Interviewer: The target is 7-cyano-7-deazaguanine synthase from Caulobacteraceae, possibly one domain of it, and the design is a 71-residue minibinder.

Target sequence: MDREEGLDHVVLLSGGLDSAAALAFLKANGADARAVFFDYGQPAAAQERKASAAIARHYDAPYEVLSVRHSASVATGELVGRNAFLILAASCFVGPRRKVVVTGIHAGTSYYDCSKAFLTSIAQLMEEQSGGEARLFSPFSDWTKADVASFAKSAQVPVAMTYSCEAGTVPPCGECASCRDRDFL

Starting design: RGPRVRRLIRRALRELGLPDAEVDERDIFIYLLRFGGEQPRAIVNVHYDLRSYTATLPVTEETAREVEEAR

The predicted pose of the binder on its target:
Amino acid sequence: MDREEGLDHVVLLSGGLDSAAALAFLKANGADARAVFFDYGQPAAAQERKASAAIARHYDAPYEVLSVRHSASVATGELVGRNAFLILAASCFVGPRRKVVVTGIHAGTSYYDCSKAFLTSIAQLMEEQSGGEARLFSPFSDWTKADVASFAKSAQVPVAMTYSCEAGTVPPCGECASCRDRDFL
Amino acid sequence: RGPRVRRLIRRALRELGLPDAEVDERDIFIYLLRFGGEQPRAIVNVHYDLRSYTATLPVTEETAREVEEAR
Repeated sequence: MDREEGLDHVVLLSGGLDSAAALAFLKANGADARAVFFDYGQPAAAQERKASAAIARHYDAPYEVLSVRHSASVATGELVGRNAFLILAASCFVGPRRKVVVTGIHAGTSYYDCSKAFLTSIAQLMEEQSGGEARLFSPFSDWTKADVASFAKSAQVPVAMTYSCEAGTVPPCGECASCRDRDFL
Repeated sequence: RGPRVRRLIRRALRELGLPDAEVDERDIFIYLLRFGGEQPRAIVNVHYDLRSYTATLPVTEETAREVEEAR
């Protein structure tokens, strides 16, 4: 509730299962949640946008797309600094000044920008620079990928609407890390 | 907030190493996690001194309902 007690929740909605599960979790808890999708030239941008839009519609969540114009090539796989960039961009540009940025990040990945150390550092930066008005929440940060999948099943997350392939192909490439993680579904 | 939720908050603060912290009520967020057939859990998120802390604690059904009624 925006009046006295509630903060707007801004979900980083990439269109994958984890981000869809994060939105579902907030809706199940009655939070005021909106979704943002970022197009920064990633190979899967078109498919991710389609999936994230469908998921946001399914949950009746306000949805917006922010685009980053640049001249670089974005390859599949790890983009160093990606999650820090997306979190801070959501903090700067999406929703009201007082907000909670929400991620579906979980412990099942070994990348630094999915680690507890990363989440602690970026959350502290957000709070210090905003005087506590912009905050970070990652409900699945202590969860395995199996825990996220189990929750998604229990919450009836529409898995068929999600897209996780890093290559952006139709059908999914089957070879990237994200495709292999989806095999757990 | 009701008495069961206040007790939950005190449990969470103790687990987080903040037993004596005076946290603004507006800086405490409680989310429920319900898996069918399992005991409910509460995710308690506390913002204090420009830092964020999160504890996940099992709760009774009565406590879970008190959380839901406060929404």

How does it sit?

Designer: The structures and outcomes here all come from computation, with no affinity measured. The binder's first two strands and a loop lay Y31, L33, F35 and I43 over an aromatic patch of target F25, F137, W143 and F151. Binder Y31 hydrogen-bonds to target H9, while binder R71 and the L32 backbone bond to target N29. Binder D27, H47 and L50 meet a charged region around target E127 and R135.

Interviewer: Would H to F at position 47, L to F at position 50 and R to N at position 71 hurt how this binder sticks?

Designer: Yes, they're predicted to hurt. F47 trades a hydrogen bond to target E127 for packing, F50 keeps target G131 but loses E127 and E128, and the shorter N71 holds only the backbone of target N29. Any of these losses could matter.

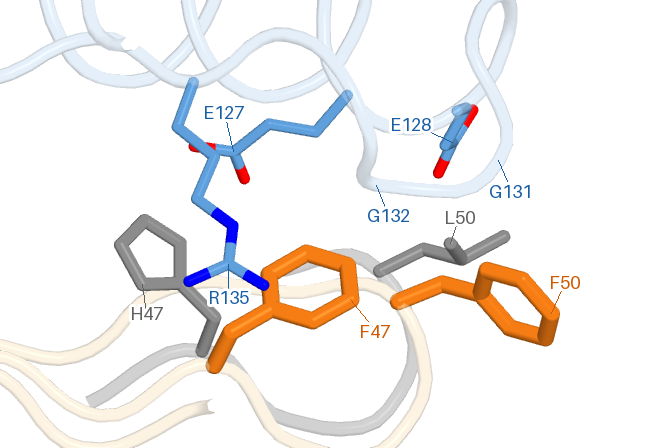
L to F at position 50 and H to F at position 47, with old side chains gray, new ones orange, and target residues including E127 and G131 blue. In every panel, a dashed line is a polar contact in that particular model; only those that persist from model to model count as bonds in the text.

Interviewer: I'm considering R to Q at position 26, L to E at position 50 and R to Y at position 51. Better or worse than the start?

Designer: Far worse, by prediction. No reliable bound arrangement emerges, so there are no new contacts to read. L50 lay against target E127 and E128, where another carboxylate might be repelled, but this step doesn't isolate that.

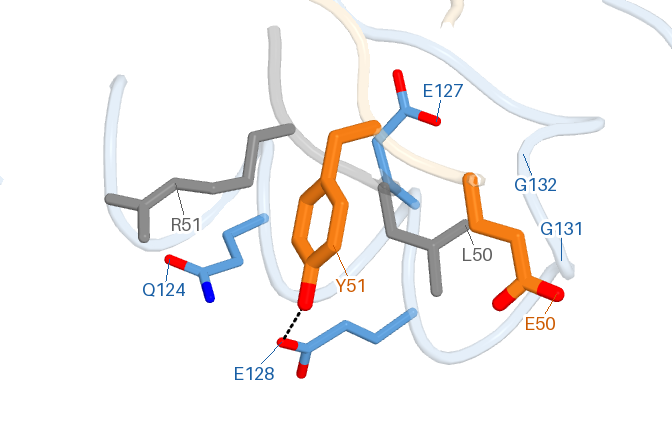
L to E at position 50 and R to Y at position 51, with target Q124, E127 and E128.

Interviewer: Do D to P at position 27, R to F at position 51 and R to V at position 71 weaken binding?

Designer: Yes, predicted binding falls sharply, and the binder's placement becomes uncertain. Proline cannot make D27's salt bridge to target R135, and valine lacks the reach and polar side chain R71 offered target N29. Both may contribute.

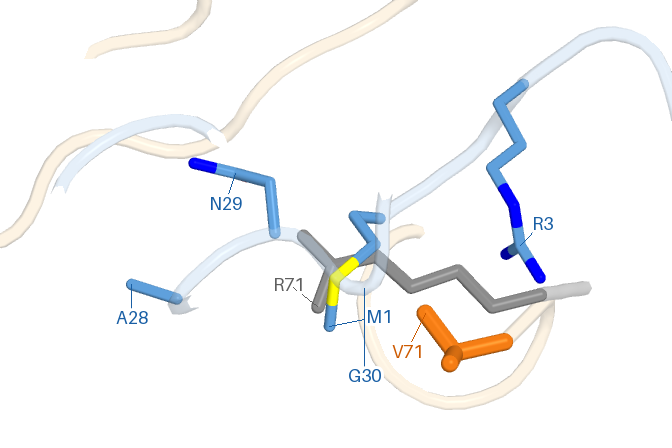
R to V at position 71, with target A28, N29 and G30.

Interviewer: Assume Y to W at position 31, H to D at position 47 and R to N at position 71. Is binding predicted to drop?

Designer: Yes, steeply, with no trustworthy model of the complex. Tryptophan may be too bulky for Y31's place by target H9, F25 and F137, and aspartate would bring negative charge where H47 bonded to target E127. The blame can't be divided.

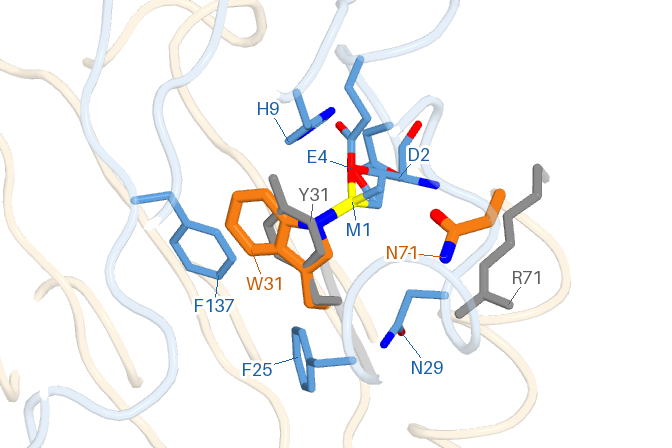
Y to W at position 31 and R to N at position 71, with target H9, F25, N29 and F137.

Interviewer: Would a variant with L to A at position 32 and R to H at position 51 be expected to bind less well than the start?

Designer: Yes, weaker binding is predicted. A32 keeps the backbone hydrogen bond to target N29, and H51 bonds to target Q124, which arginine only grazed. The contacts don't explain the decline, though alanine may support the strand less well.

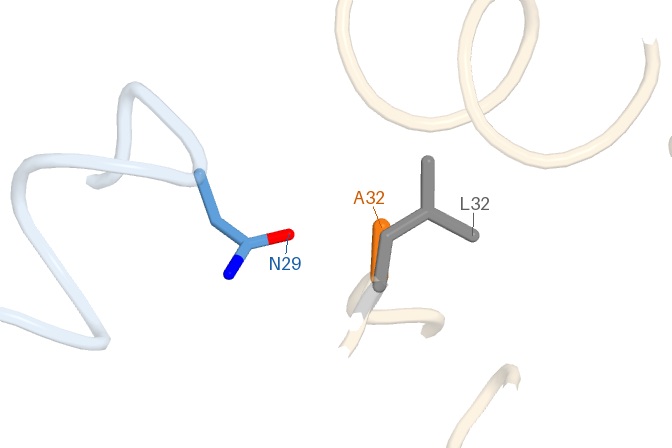
L to A at position 32, with target N29.

Interviewer: Would D to L at position 27 hurt on its own?

Designer: Yes, it's predicted to hurt. The salt bridge with target R135 gives way to a glancing contact. Binder H47 picks up a hydrogen bond to that arginine, but apparently this doesn't make up for the lost charge pair.

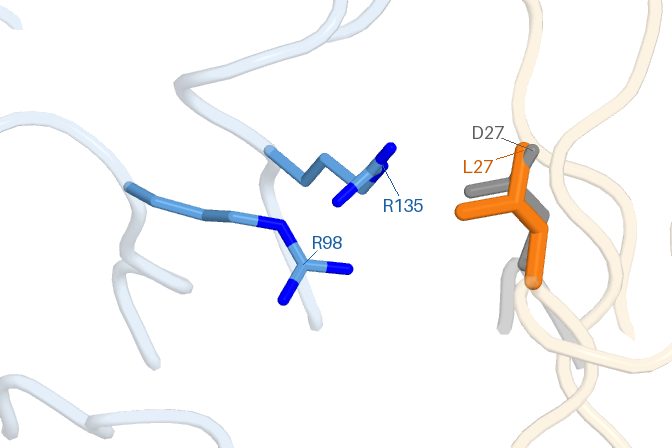
D to L at position 27, with target R98 and R135.

Interviewer: I'm deciding whether to order I to S at position 43. Does it bind better or worse?

Designer: Worse; predicted binding drops. I43 rests against target F25 and F137 from the second strand, whereas small, polar serine makes no lasting contact. Those rings probably need a hydrophobic partner large enough to reach them.

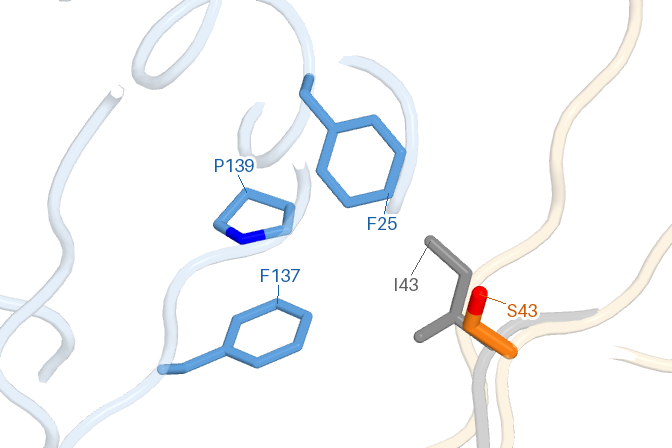
I to S at position 43, with target F25, F137 and P139.

Interviewer: Does R to Y at position 51 alone weaken binding?

Designer: Yes, in the prediction it does. Arginine, on the third strand, only brushed target Q124 and E127, while tyrosine packs against Q124 and hydrogen-bonds to it. Contacts don't account for this one; perhaps positive charge is useful near the target's glutamates. The starting design remains the current lead.

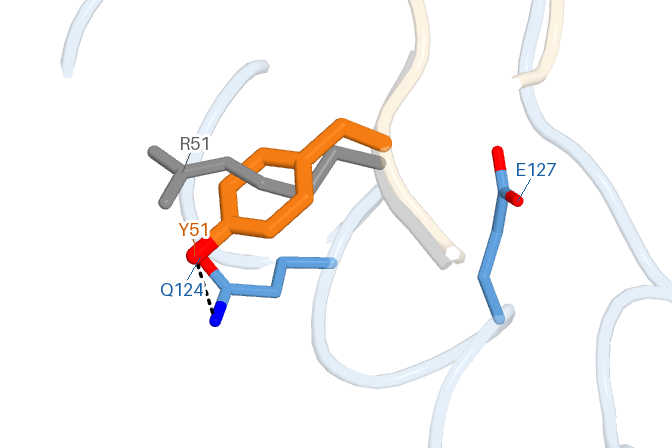
R to Y at position 51, with target Q124 and E127.

Interviewer: Assume L to F at position 33 and F to L at position 35. Is binding predicted to drop?

Designer: No, it's predicted to rise greatly. On the first strand, L33 touched target W143 and F151, and F33 now meets target F25 and W143. In the loop, F35 touched target F151 and S154, and L35 now meets target W143, D147 and F151. Binder I43 also gains target P139. Moving the ring onto the strand seems to fit the aromatic patch better, though the credit belongs to the pair. This becomes the current lead.

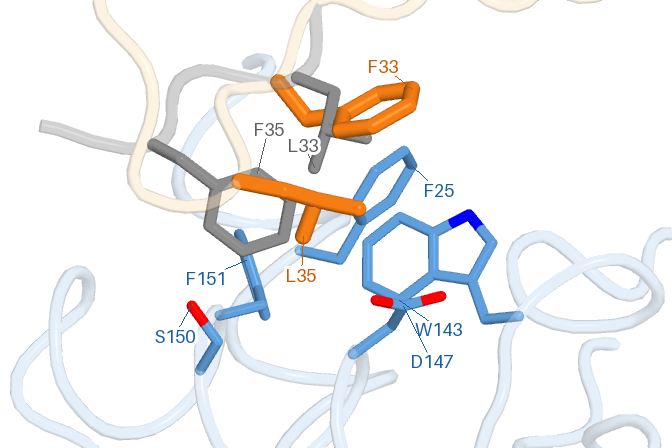
L to F at position 33 and F to L at position 35, with the old binder laid onto the new pose beside target F25, W143, D147 and F151.

Interviewer: On that lead, would R to N at position 26, Y to R at position 31 and F to M at position 33 hurt?

Designer: Yes, they're predicted to hurt badly, leaving no dependable placement. Both Y31 and F33 lay against target F25. Exchanging their rings for flexible side chains, one charged, plausibly undoes that packing.

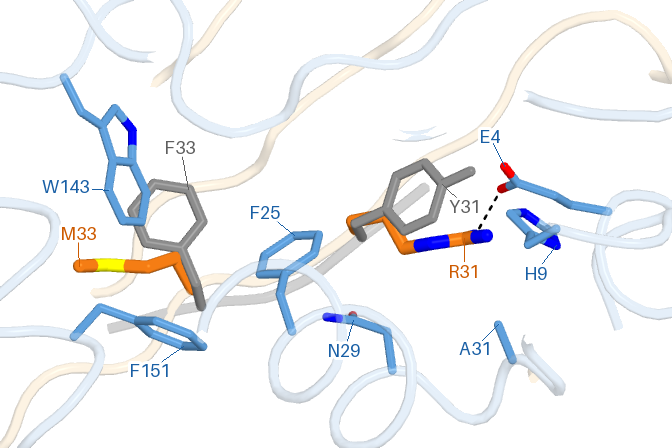
Y to R at position 31 and F to M at position 33, with target H9, F25 and W143.

Interviewer: Suppose I order T to D at position 54. Better or worse than the current lead?

Designer: Better; modelled binding improves, and the replacement is kept. Threonine had no stable target contact from the third strand, and aspartate only skims target F137, which explains little. Elsewhere, the binder's G36 backbone bonds to target S150 and binder L50 regains target E127, so the benefit may be indirect.

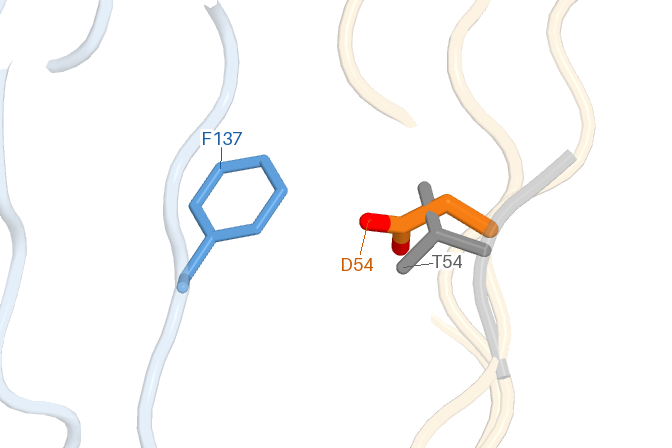
T to D at position 54, with target F137.

Interviewer: Do F to H at position 29, H to F at position 47 and E to A at position 69 weaken binding?

Designer: No, they're predicted to strengthen it, and all three join the current lead. H29 rests on target L7 as phenylalanine did, and position 69 still has no steady partner on the target. F47 gives up the hydrogen bond to target E127 but lies against E127, G132 and R135. Binder S52 now bonds to that glutamate, perhaps compensating, while L50 leaves it, and binder Y31 gains target L26. F47 also appeared in the unfavorable first step, so its value may depend on the accompanying replacements.

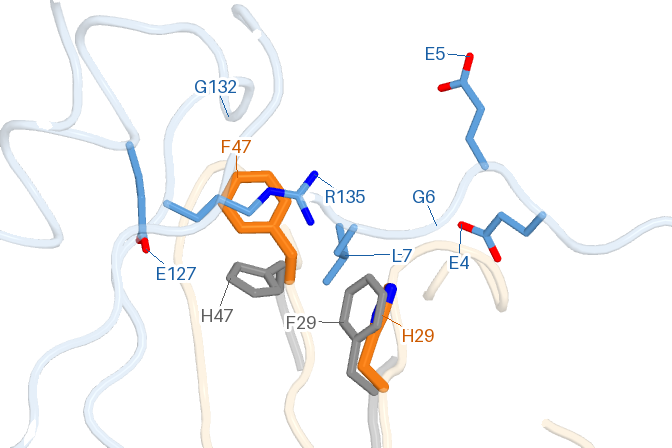
H to F at position 47 and F to H at position 29, with target L7, E127, G132 and R135.

Interviewer: Assume R to I at position 26, Y to F at position 31 and F to Y at position 33. Is binding predicted to drop?

Designer: Yes, it's predicted to drop. I26 loses arginine's contact with target E4. F31, lacking the hydroxyl, loses the hydrogen bond to target H9, along with packing against target L26. Y33 keeps the same partners as F33. The losses suggest positions 26 and 31, without proving either.

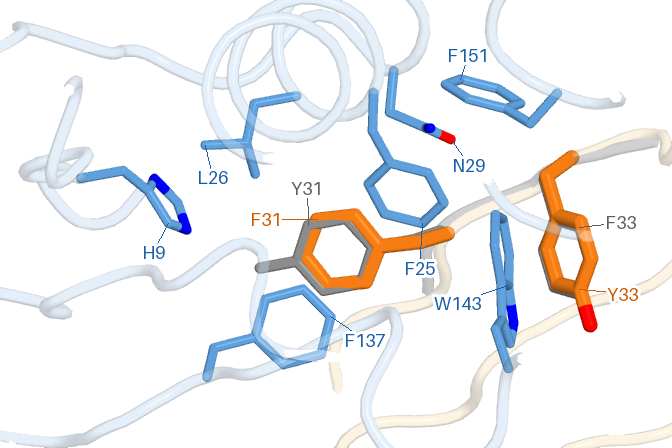
Y to F at position 31 and F to Y at position 33, with target H9, F25, L26 and W143.

Interviewer: Would L to M at position 32 with F to L at position 47 be expected to bind less well than the current lead?

Designer: Yes, weaker binding is expected. M32 preserves the backbone bond to target N29. L47 keeps target R135 but loses E127 and G132, suggesting leucine covers too little surface. Binder D27 also loses its salt bridge, although binder R51 gains one with target E127.

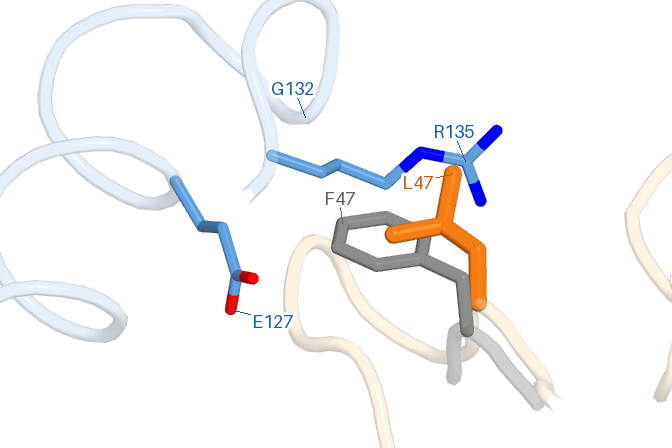
F to L at position 47, with target E127, G132 and R135.

Interviewer: Would F to L at position 33, L to M at position 35 and R to Y at position 51 hurt?

Designer: Yes, they're predicted to hurt. L33 touches target F25, W143 and F151, as F33 does in the current lead, but M35 loses target D147. Y51 makes a hydrogen bond to target E128 where R51 now has a salt bridge, and binder D27's bridge disappears too. Tyrosine at 51 was unfavorable alone earlier, so it may share the blame.

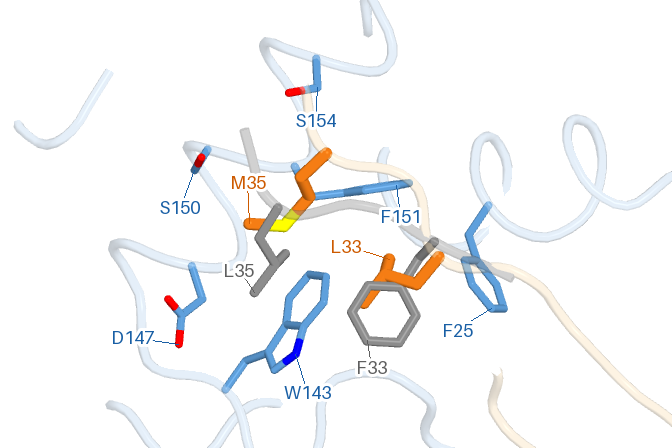
L to M at position 35 and F to L at position 33, with target F25, W143, D147 and F151.

Interviewer: Which design comes out best overall?

Designer: The one from step twelve, carrying H29, F33, L35, F47, D54 and A69. It is predicted to bind far better than the start, with a confidently modelled interface.

Final design: RGPRVRRLIRRALRELGLPDAEVDERDIHIYLFRLGGEQPRAIVNVFYDLRSYDATLPVTEETAREVEAAR

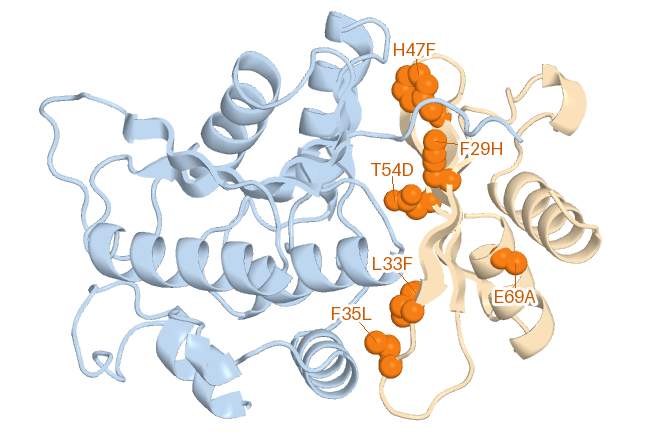
The whole final complex, with the target pale blue, the binder pale orange and side chains that differ from the start as orange spheres.

Interviewer: So what does this target want from a binder?

Designer: The predictions favor hydrophobic cover for target F25, F137, W143 and F151. On the binder, that means phenylalanine at 33 paired with leucine at 35, a sizeable nonpolar residue such as isoleucine at 43, and tyrosine at 31, whose hydroxyl can reach target H9.

Around that core, they favor aspartate at 27 for target R135, arginine at 51 near the target's glutamates, and hydrogen bonds to target N29 from binder R71 and the backbone at 32. Aspartate at 54 is predicted to help for unclear reasons, and phenylalanine at 47 is supported only in combination.

They argue against a small polar residue at 43 and against removing the charge at 27 or 51. With less certainty, since those replacements came in groups, they also discourage replacing Y31, shortening R71, or placing acids at 47 or 50 beside target E127.